Substitutions in an antibody Fv against a cyanobacterial plasmid stabilization protein

The target, a plasmid stabilization system protein from Cyanophyceae: MEVQFSKRAVRFLKKQDAKTADRIRQKILQLQSMLEVEGVIPFNELDIKKLKGQWDGYFRLRIGQIRVIFTVVAGEIEVLLIYDIDVRGSVYE

The starting Fv: VH: QVQLLESGAELARPGASVKLSCKASGYTFTNYFMQWVRQRPGQGLEWIGAINLRSLAARYSQKFKGKATLTADTSSSTASMQLSSLASEDSAVYYCARNLVEGGYWGQGTSVTVSS VL: DIQMTQSPSSLSASLGGKVTITCKANQDVNVSFAWYQHKPGKGPRLLIYYADDLESGISSRFSGSGSGRDYSFSISNLEPEDAATYYCLQFSSGFFTFGGGTKLEIK

The site runs from an acidic helical patch (E36, V37, E38) through a loop (G39, V40, I41) into a helical stretch (F43, N44, E45), and takes in strand residues K50 and F59 and loop residue K52. VH initially covers E36 to G39, and VL the rest. Binder residues carry the label VH or VL, unlabelled residues belong to the target, and numbering is sequential along each chain.

All structures and binding outcomes here are computed, not measured. Each step is made on the best design so far and compared with it.

Step 1. Problem: What does VH F33H + VL Y50M do? Solution: The modelled interface deteriorates sharply, and the starting design stays. VH F33 in CDR-H1 lies against E38 and G39, while VL Y50 in CDR-L2 rests on F43, K50 and F59. The variant has no reliable binding pose. Broad aromatic faces probably suit these surfaces, but the two substitutions cannot be judged separately.

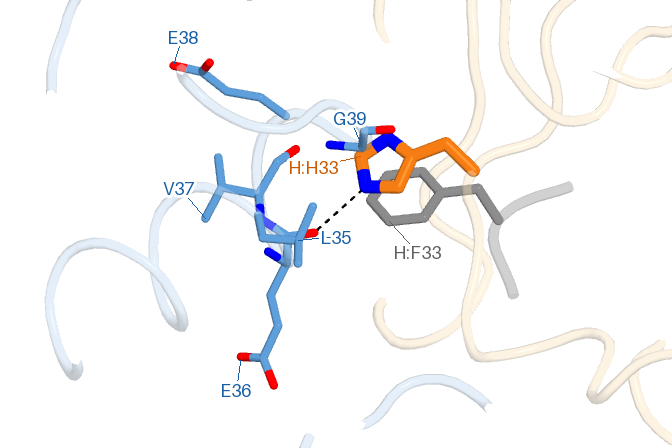
VH F33H beside E36, E38 and G39, with the old side chain gray, the new one orange and target residues blue. Here and below, any dashes link polar atoms that lie close in one sampled model; a bond that most other predictions lack is treated as absent in the text.

Step 2. Problem: How does VH R54K + VL S92E + VL S93R fare? Solution: Predicted affinity is essentially unchanged, so nothing is kept. In CDR-L3, VL R93 replaces a hydrogen bond to E45 with a salt bridge and packs against E38 and E45. VL E92 still hydrogen-bonds to N44 but brings negative charge near E45. In CDR-H2, the salt bridge from VH position 54 to E36 disappears. Gains and losses may cancel.

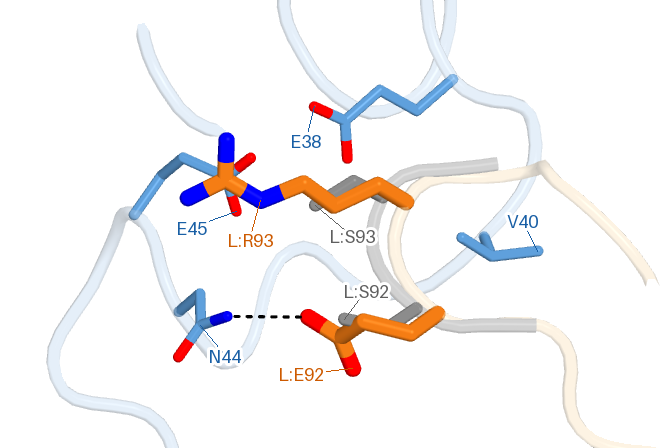
VL S93R and VL S92E with E38, V40, N44 and E45.

Step 3. Problem: What follows from VH R59N + VL N30Y + VL S93Y? Solution: The variant is a much poorer predicted binder and is dropped. Beforehand, VH R59 packs against E38, VL N30 in CDR-L1 meets F43, and VL S93 hydrogen-bonds to E45. Afterwards the model cannot place the Fv with confidence. Removing positive charge beside an acidic patch could contribute, as could crowding by the tyrosines.

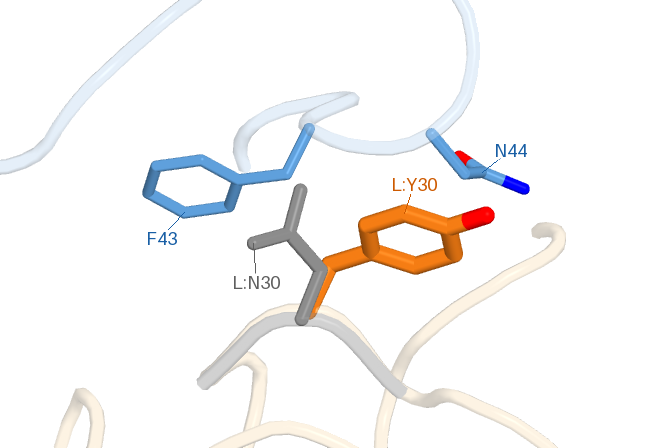
VL N30Y next to F43 and N44.

Step 4. Problem: What is the effect of VL Y50Q + VL D52W + VL G94L? Solution: Predicted affinity is far lower, and the starting design remains. The substitutions remove the ring that covers F43, K50 and F59, and the aspartate that pairs with K50 and K52. They also add bulk where glycine skirts E38 and V40. No trustworthy pose emerges, and any of the three could be responsible.

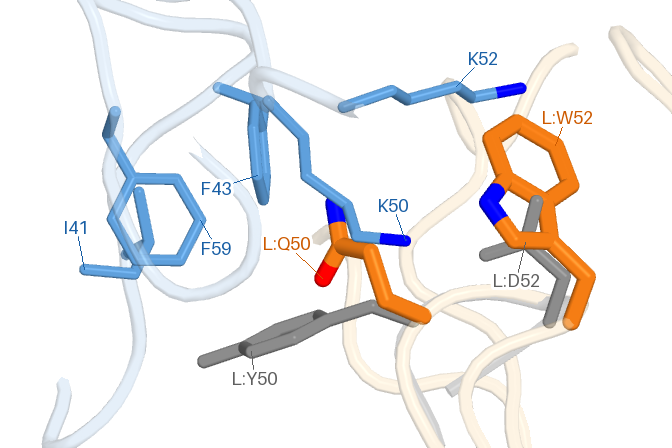
VL Y50Q and VL D52W, laid onto the earlier design's pose, with F43, K50, K52 and F59.

Step 5. Problem: What does VL F91L do alone? Solution: It is inferior by the score and is not kept. Leucine packs against V40 as phenylalanine does, and VL Y50 even gains a hydrogen bond to the I41 backbone, so the contacts do not explain the decline. The larger ring may fill the space beside V40 better or support CDR-L3.

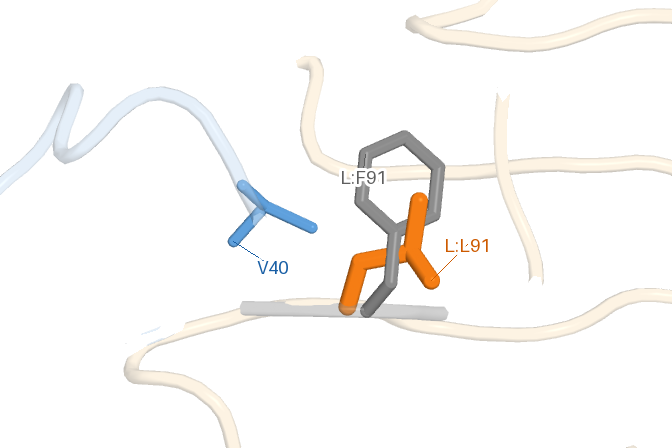
VL F91L beside V40.

Step 6. Problem: How does VH N31S + VL S92E + VL S93R compare? Solution: The modelled interface improves, and all three substitutions carry forward. VH position 31 only grazes A74 and G75, before and after. VL E92 hydrogen-bonds to N44 and packs against it, despite nearby E45, and VL R93 forms a salt bridge to E45. VH R59 trades packing on E38 for a hydrogen bond to the V37 backbone. Unlike in step 2, the bridge to E36 survives. Adding a charge pair without losing another is a plausible benefit, though no substitution is isolated.

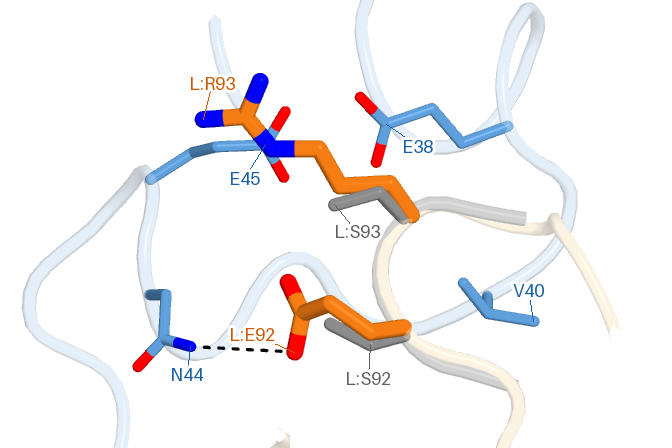
VL S93R and VL S92E among E38, V40, N44 and E45.

Step 7. Problem: What happens with VH S31N + VH F33H + VH N52L? Solution: Predicted affinity is lower, so the step 6 design stays. VH N31 has no lasting target contact, while VH H33 still lies against E38 and G39. Leucine cannot make the side-chain hydrogen bond that asparagine offers the E36 backbone, and VH L52 only brushes E36 and V37. That lost bond is a likely contributor.

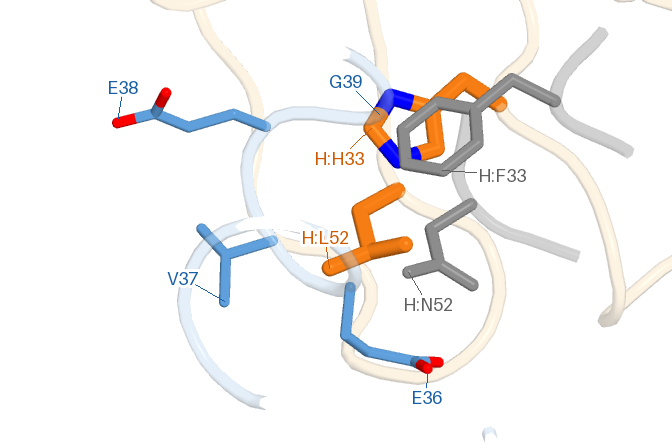
VH F33H and VH N52L along E36, V37, E38 and G39.

Step 8. Problem: Where does VH N52R + VL D52Q + VL R93G lead? Solution: To a far poorer predicted binder, which is discarded. VH N52 bonds to the E36 backbone, VL D52 pairs with K50 and K52, and VL R93 pairs with E45. With all three replaced, no dependable pose is found. Neutral glutamine and glycine cannot form salt bridges, which probably matters on so charged a site.

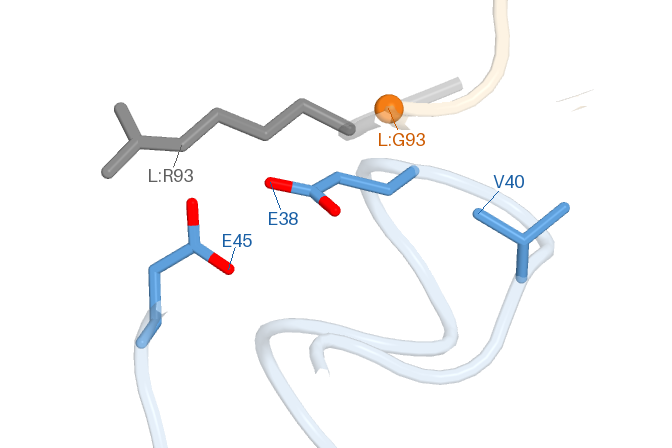
VL R93G near E38, V40 and E45.

Step 9. Problem: What comes of VL N30S + VL F91L? Solution: The modelled interface deteriorates greatly, and neither is kept. In the best design so far, VL N30 packs against F43 and N44 and hydrogen-bonds to N44, while VL F91 meets V40. The variant cannot be positioned reliably. Step 5 casts suspicion on the leucine, although the decline here is larger.

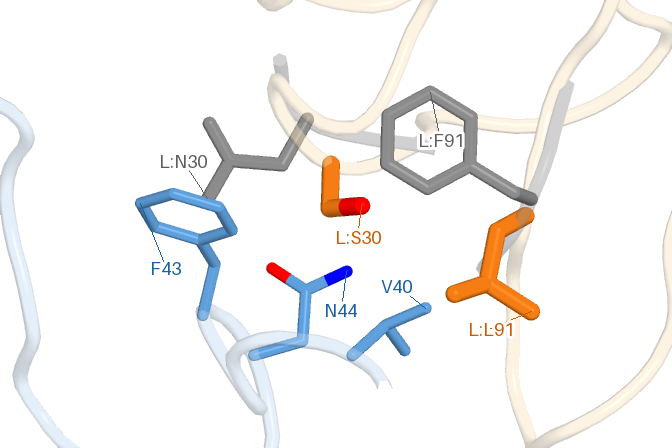
VL N30S and VL F91L, laid onto the earlier design's pose, with V40, F43 and N44.

Step 10. Problem: How does VH S31R + VL S32L + VL F96M perform? Solution: It is far inferior by the score and is set aside. VH R31 reaches E76 for a new salt bridge, and VL L32 packs against F43, which serine only brushes. VL M96 loses the phenylalanine's light touch on V40. These mostly added contacts do not account for the result.

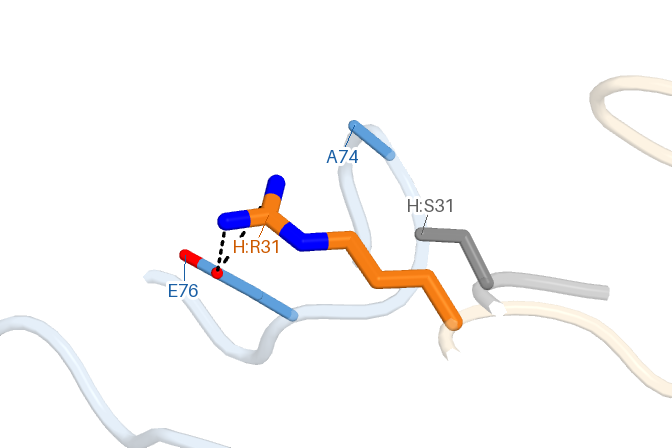
VH S31R with A74 and E76.

Step 11. Problem: What does VH S31D + VH F33M + VH R59E do? Solution: Predicted affinity is much lower, and the step 6 design remains. VH D31 places negative charge near E36, and VH E59 loses the arginine's hydrogen bond to the V37 backbone. The Fv shifts, with VH M33 lying against V37 and E38 and CDR-H3 reaching G39 and V40, while VH N52 lets go of E36. Repulsion from the acidic patch is a reasonable inference.

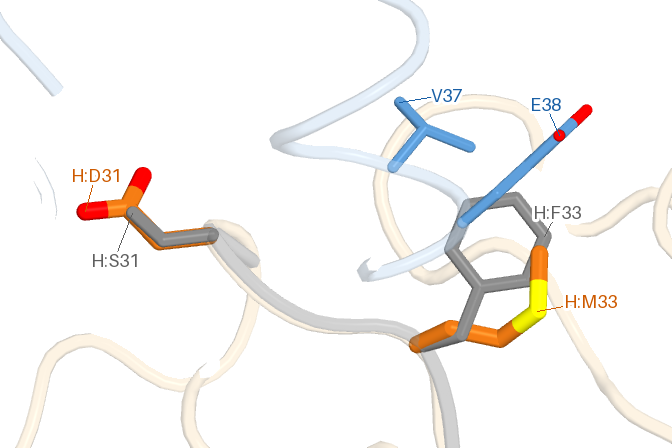
VH F33M and VH S31D with V37 and E38, the old binder laid onto the new pose.

Step 12. Problem: What does VL N30S do alone? Solution: It gives a better predicted binder and is carried forward. Serine gives up the asparagine's packing and hydrogen bond, and only skims F43 and N44. However, the backbone of VL D28 now hydrogen-bonds to N44, and VH R59 packs against E38 again. A smaller side chain may let CDR-L1 settle more favorably. Step 9's decline therefore points to VL F91L, alone or in that combination.

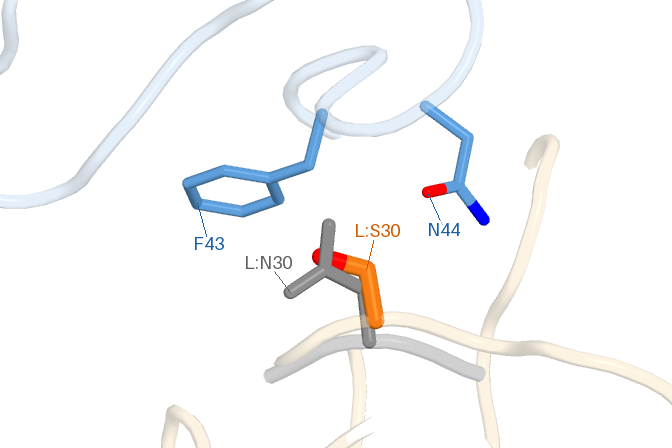
VL N30S beside F43 and N44.

Step 13. Problem: How does VH F33L + VL G94H fare? Solution: The modelled interface deteriorates, so the step 12 design stays. VH L33 packs against V37 and E38 in place of E38 and G39. VL H94 fills room left by glycine, meeting M34 and hydrogen-bonding to E38 and E45. But the Fv moves, breaking the bonds from VH N52 to E36 and VL D28 to N44. The new contacts apparently do not make up for this.

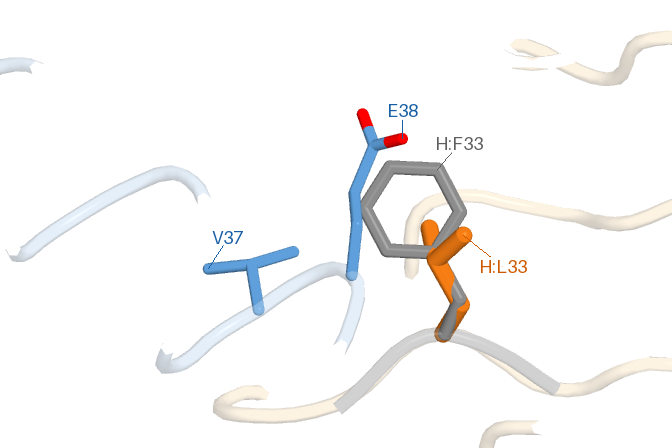
VH F33L with V37 and E38, the old binder laid onto the new pose.

Step 14. Problem: What follows from VH R54K + VL S30Y + VL S32G? Solution: Predicted affinity is far lower, and the variant is dropped. VH R54 pairs with E36, while the two serines sit lightly by F43. The variant yields no credible pose. Tyrosine at VL position 30 also appears in step 3, hinting at crowding, though it is never tested alone.

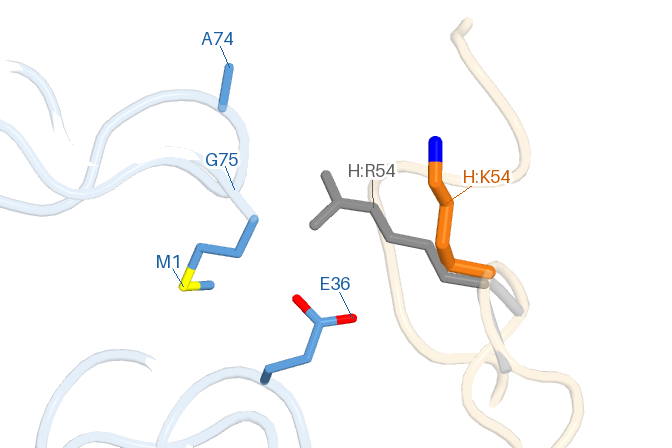
VH R54K, laid onto the earlier design's pose, with M1, E36, A74 and G75.

Step 15. Problem: What is the effect of VH R54K + VL V29I? Solution: The pair is superior by the score, and both carry forward. Here lysine keeps the salt bridge to E36, unlike in step 2. Isoleucine, like valine, only grazes N44, and VL E92 loses its hydrogen bond to that residue. The contacts do not explain the gain, and neither substitution can take sole credit.

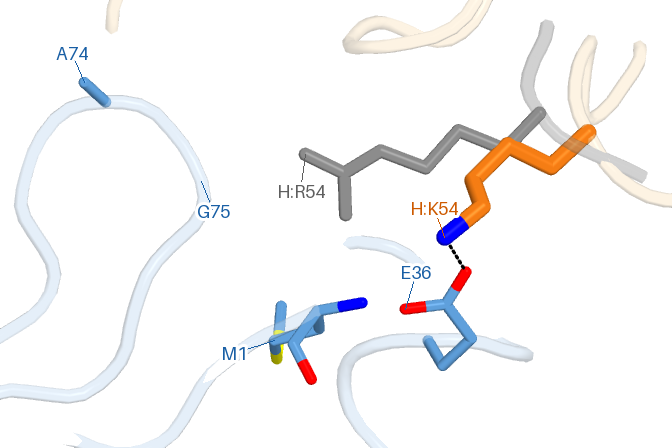
VH R54K near M1, E36, A74 and G75.

Step 16. Problem: What happens with VH V101T + VL S32A? Solution: The result is a poorer predicted binder and is not kept. VH position 101 in CDR-H3 has no persistent target contact either way. VL A32 still brushes F43 but no longer I41. Elsewhere, a hydrogen bond from VL D28 to N44 and the packing of VL R93 against E38 are lost, suggesting an indirect effect on loop placement.

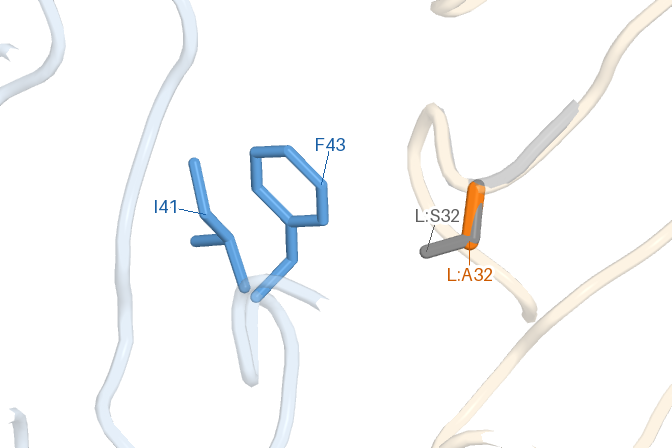
VL S32A beside I41 and F43.

Step 17. Problem: What does VH G104A do? Solution: The modelled interface is about as good as before, and glycine is retained. Neither residue at this CDR-H3 position makes steady contact with the target, which probably explains why an added methyl group matters so little.

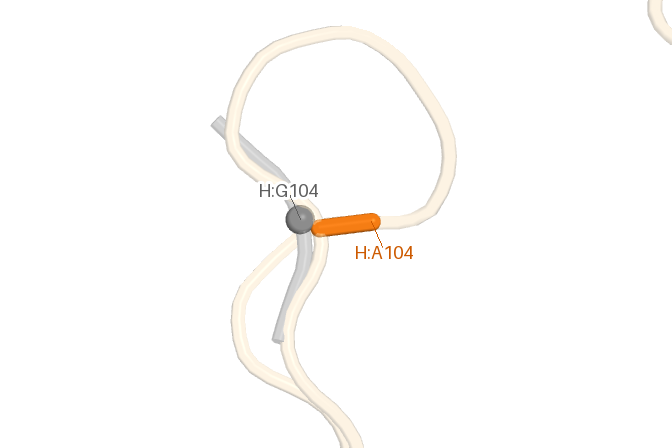
VH G104A, with no target residue close enough to be drawn.

The best design overall is that of step 15, carrying VH N31S + VH R54K + VL V29I + VL N30S + VL S92E + VL S93R. It is a far better predicted binder than the start, with a confidently modelled interface.

Its sequence: VH: QVQLLESGAELARPGASVKLSCKASGYTFTSYFMQWVRQRPGQGLEWIGAINLKSLAARYSQKFKGKATLTADTSSSTASMQLSSLASEDSAVYYCARNLVEGGYWGQGTSVTVSS VL: DIQMTQSPSSLSASLGGKVTITCKANQDISVSFAWYQHKPGKGPRLLIYYADDLESGISSRFSGSGSGRDYSFSISNLEPEDAATYYCLQFERGFFTFGGGTKLEIK

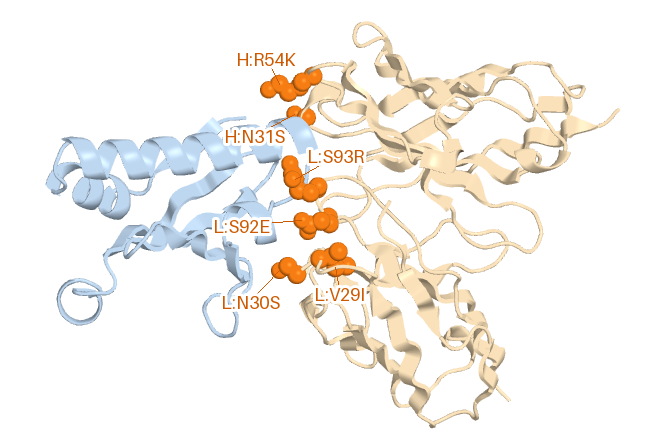
The whole final complex, with the target pale blue, the binder pale orange and side chains that differ from the start as orange spheres.

The predictions favor a binder that matches the site's charges. Positive side chains face the acids: VH K54 pairs with E36, VL R93 with E38 and E45, and VH R59 lies against E38. Negative ones face the lysines: VL D52 pairs with K50 and K52, and VL D53 with K50. Aromatic rings carry much of the packing, with VH F33 on E38 and G39, VL F91 on V40, and VL Y50 on F43, K50 and F59, aided by VL V31 on F43. Polar groups at VH N52 and VL D28 hydrogen-bond to the E36 backbone and to N44, respectively.

Single substitutions give the firmest evidence, favoring phenylalanine over leucine at VL position 91 and serine over asparagine at VL position 30. More tentatively, the predictions argue against acids at VH positions 31 and 59, bulk at VL positions 30 and 94, and giving up the aromatic rings or salt bridges. They also warn against choosing a substitution merely because it adds contacts.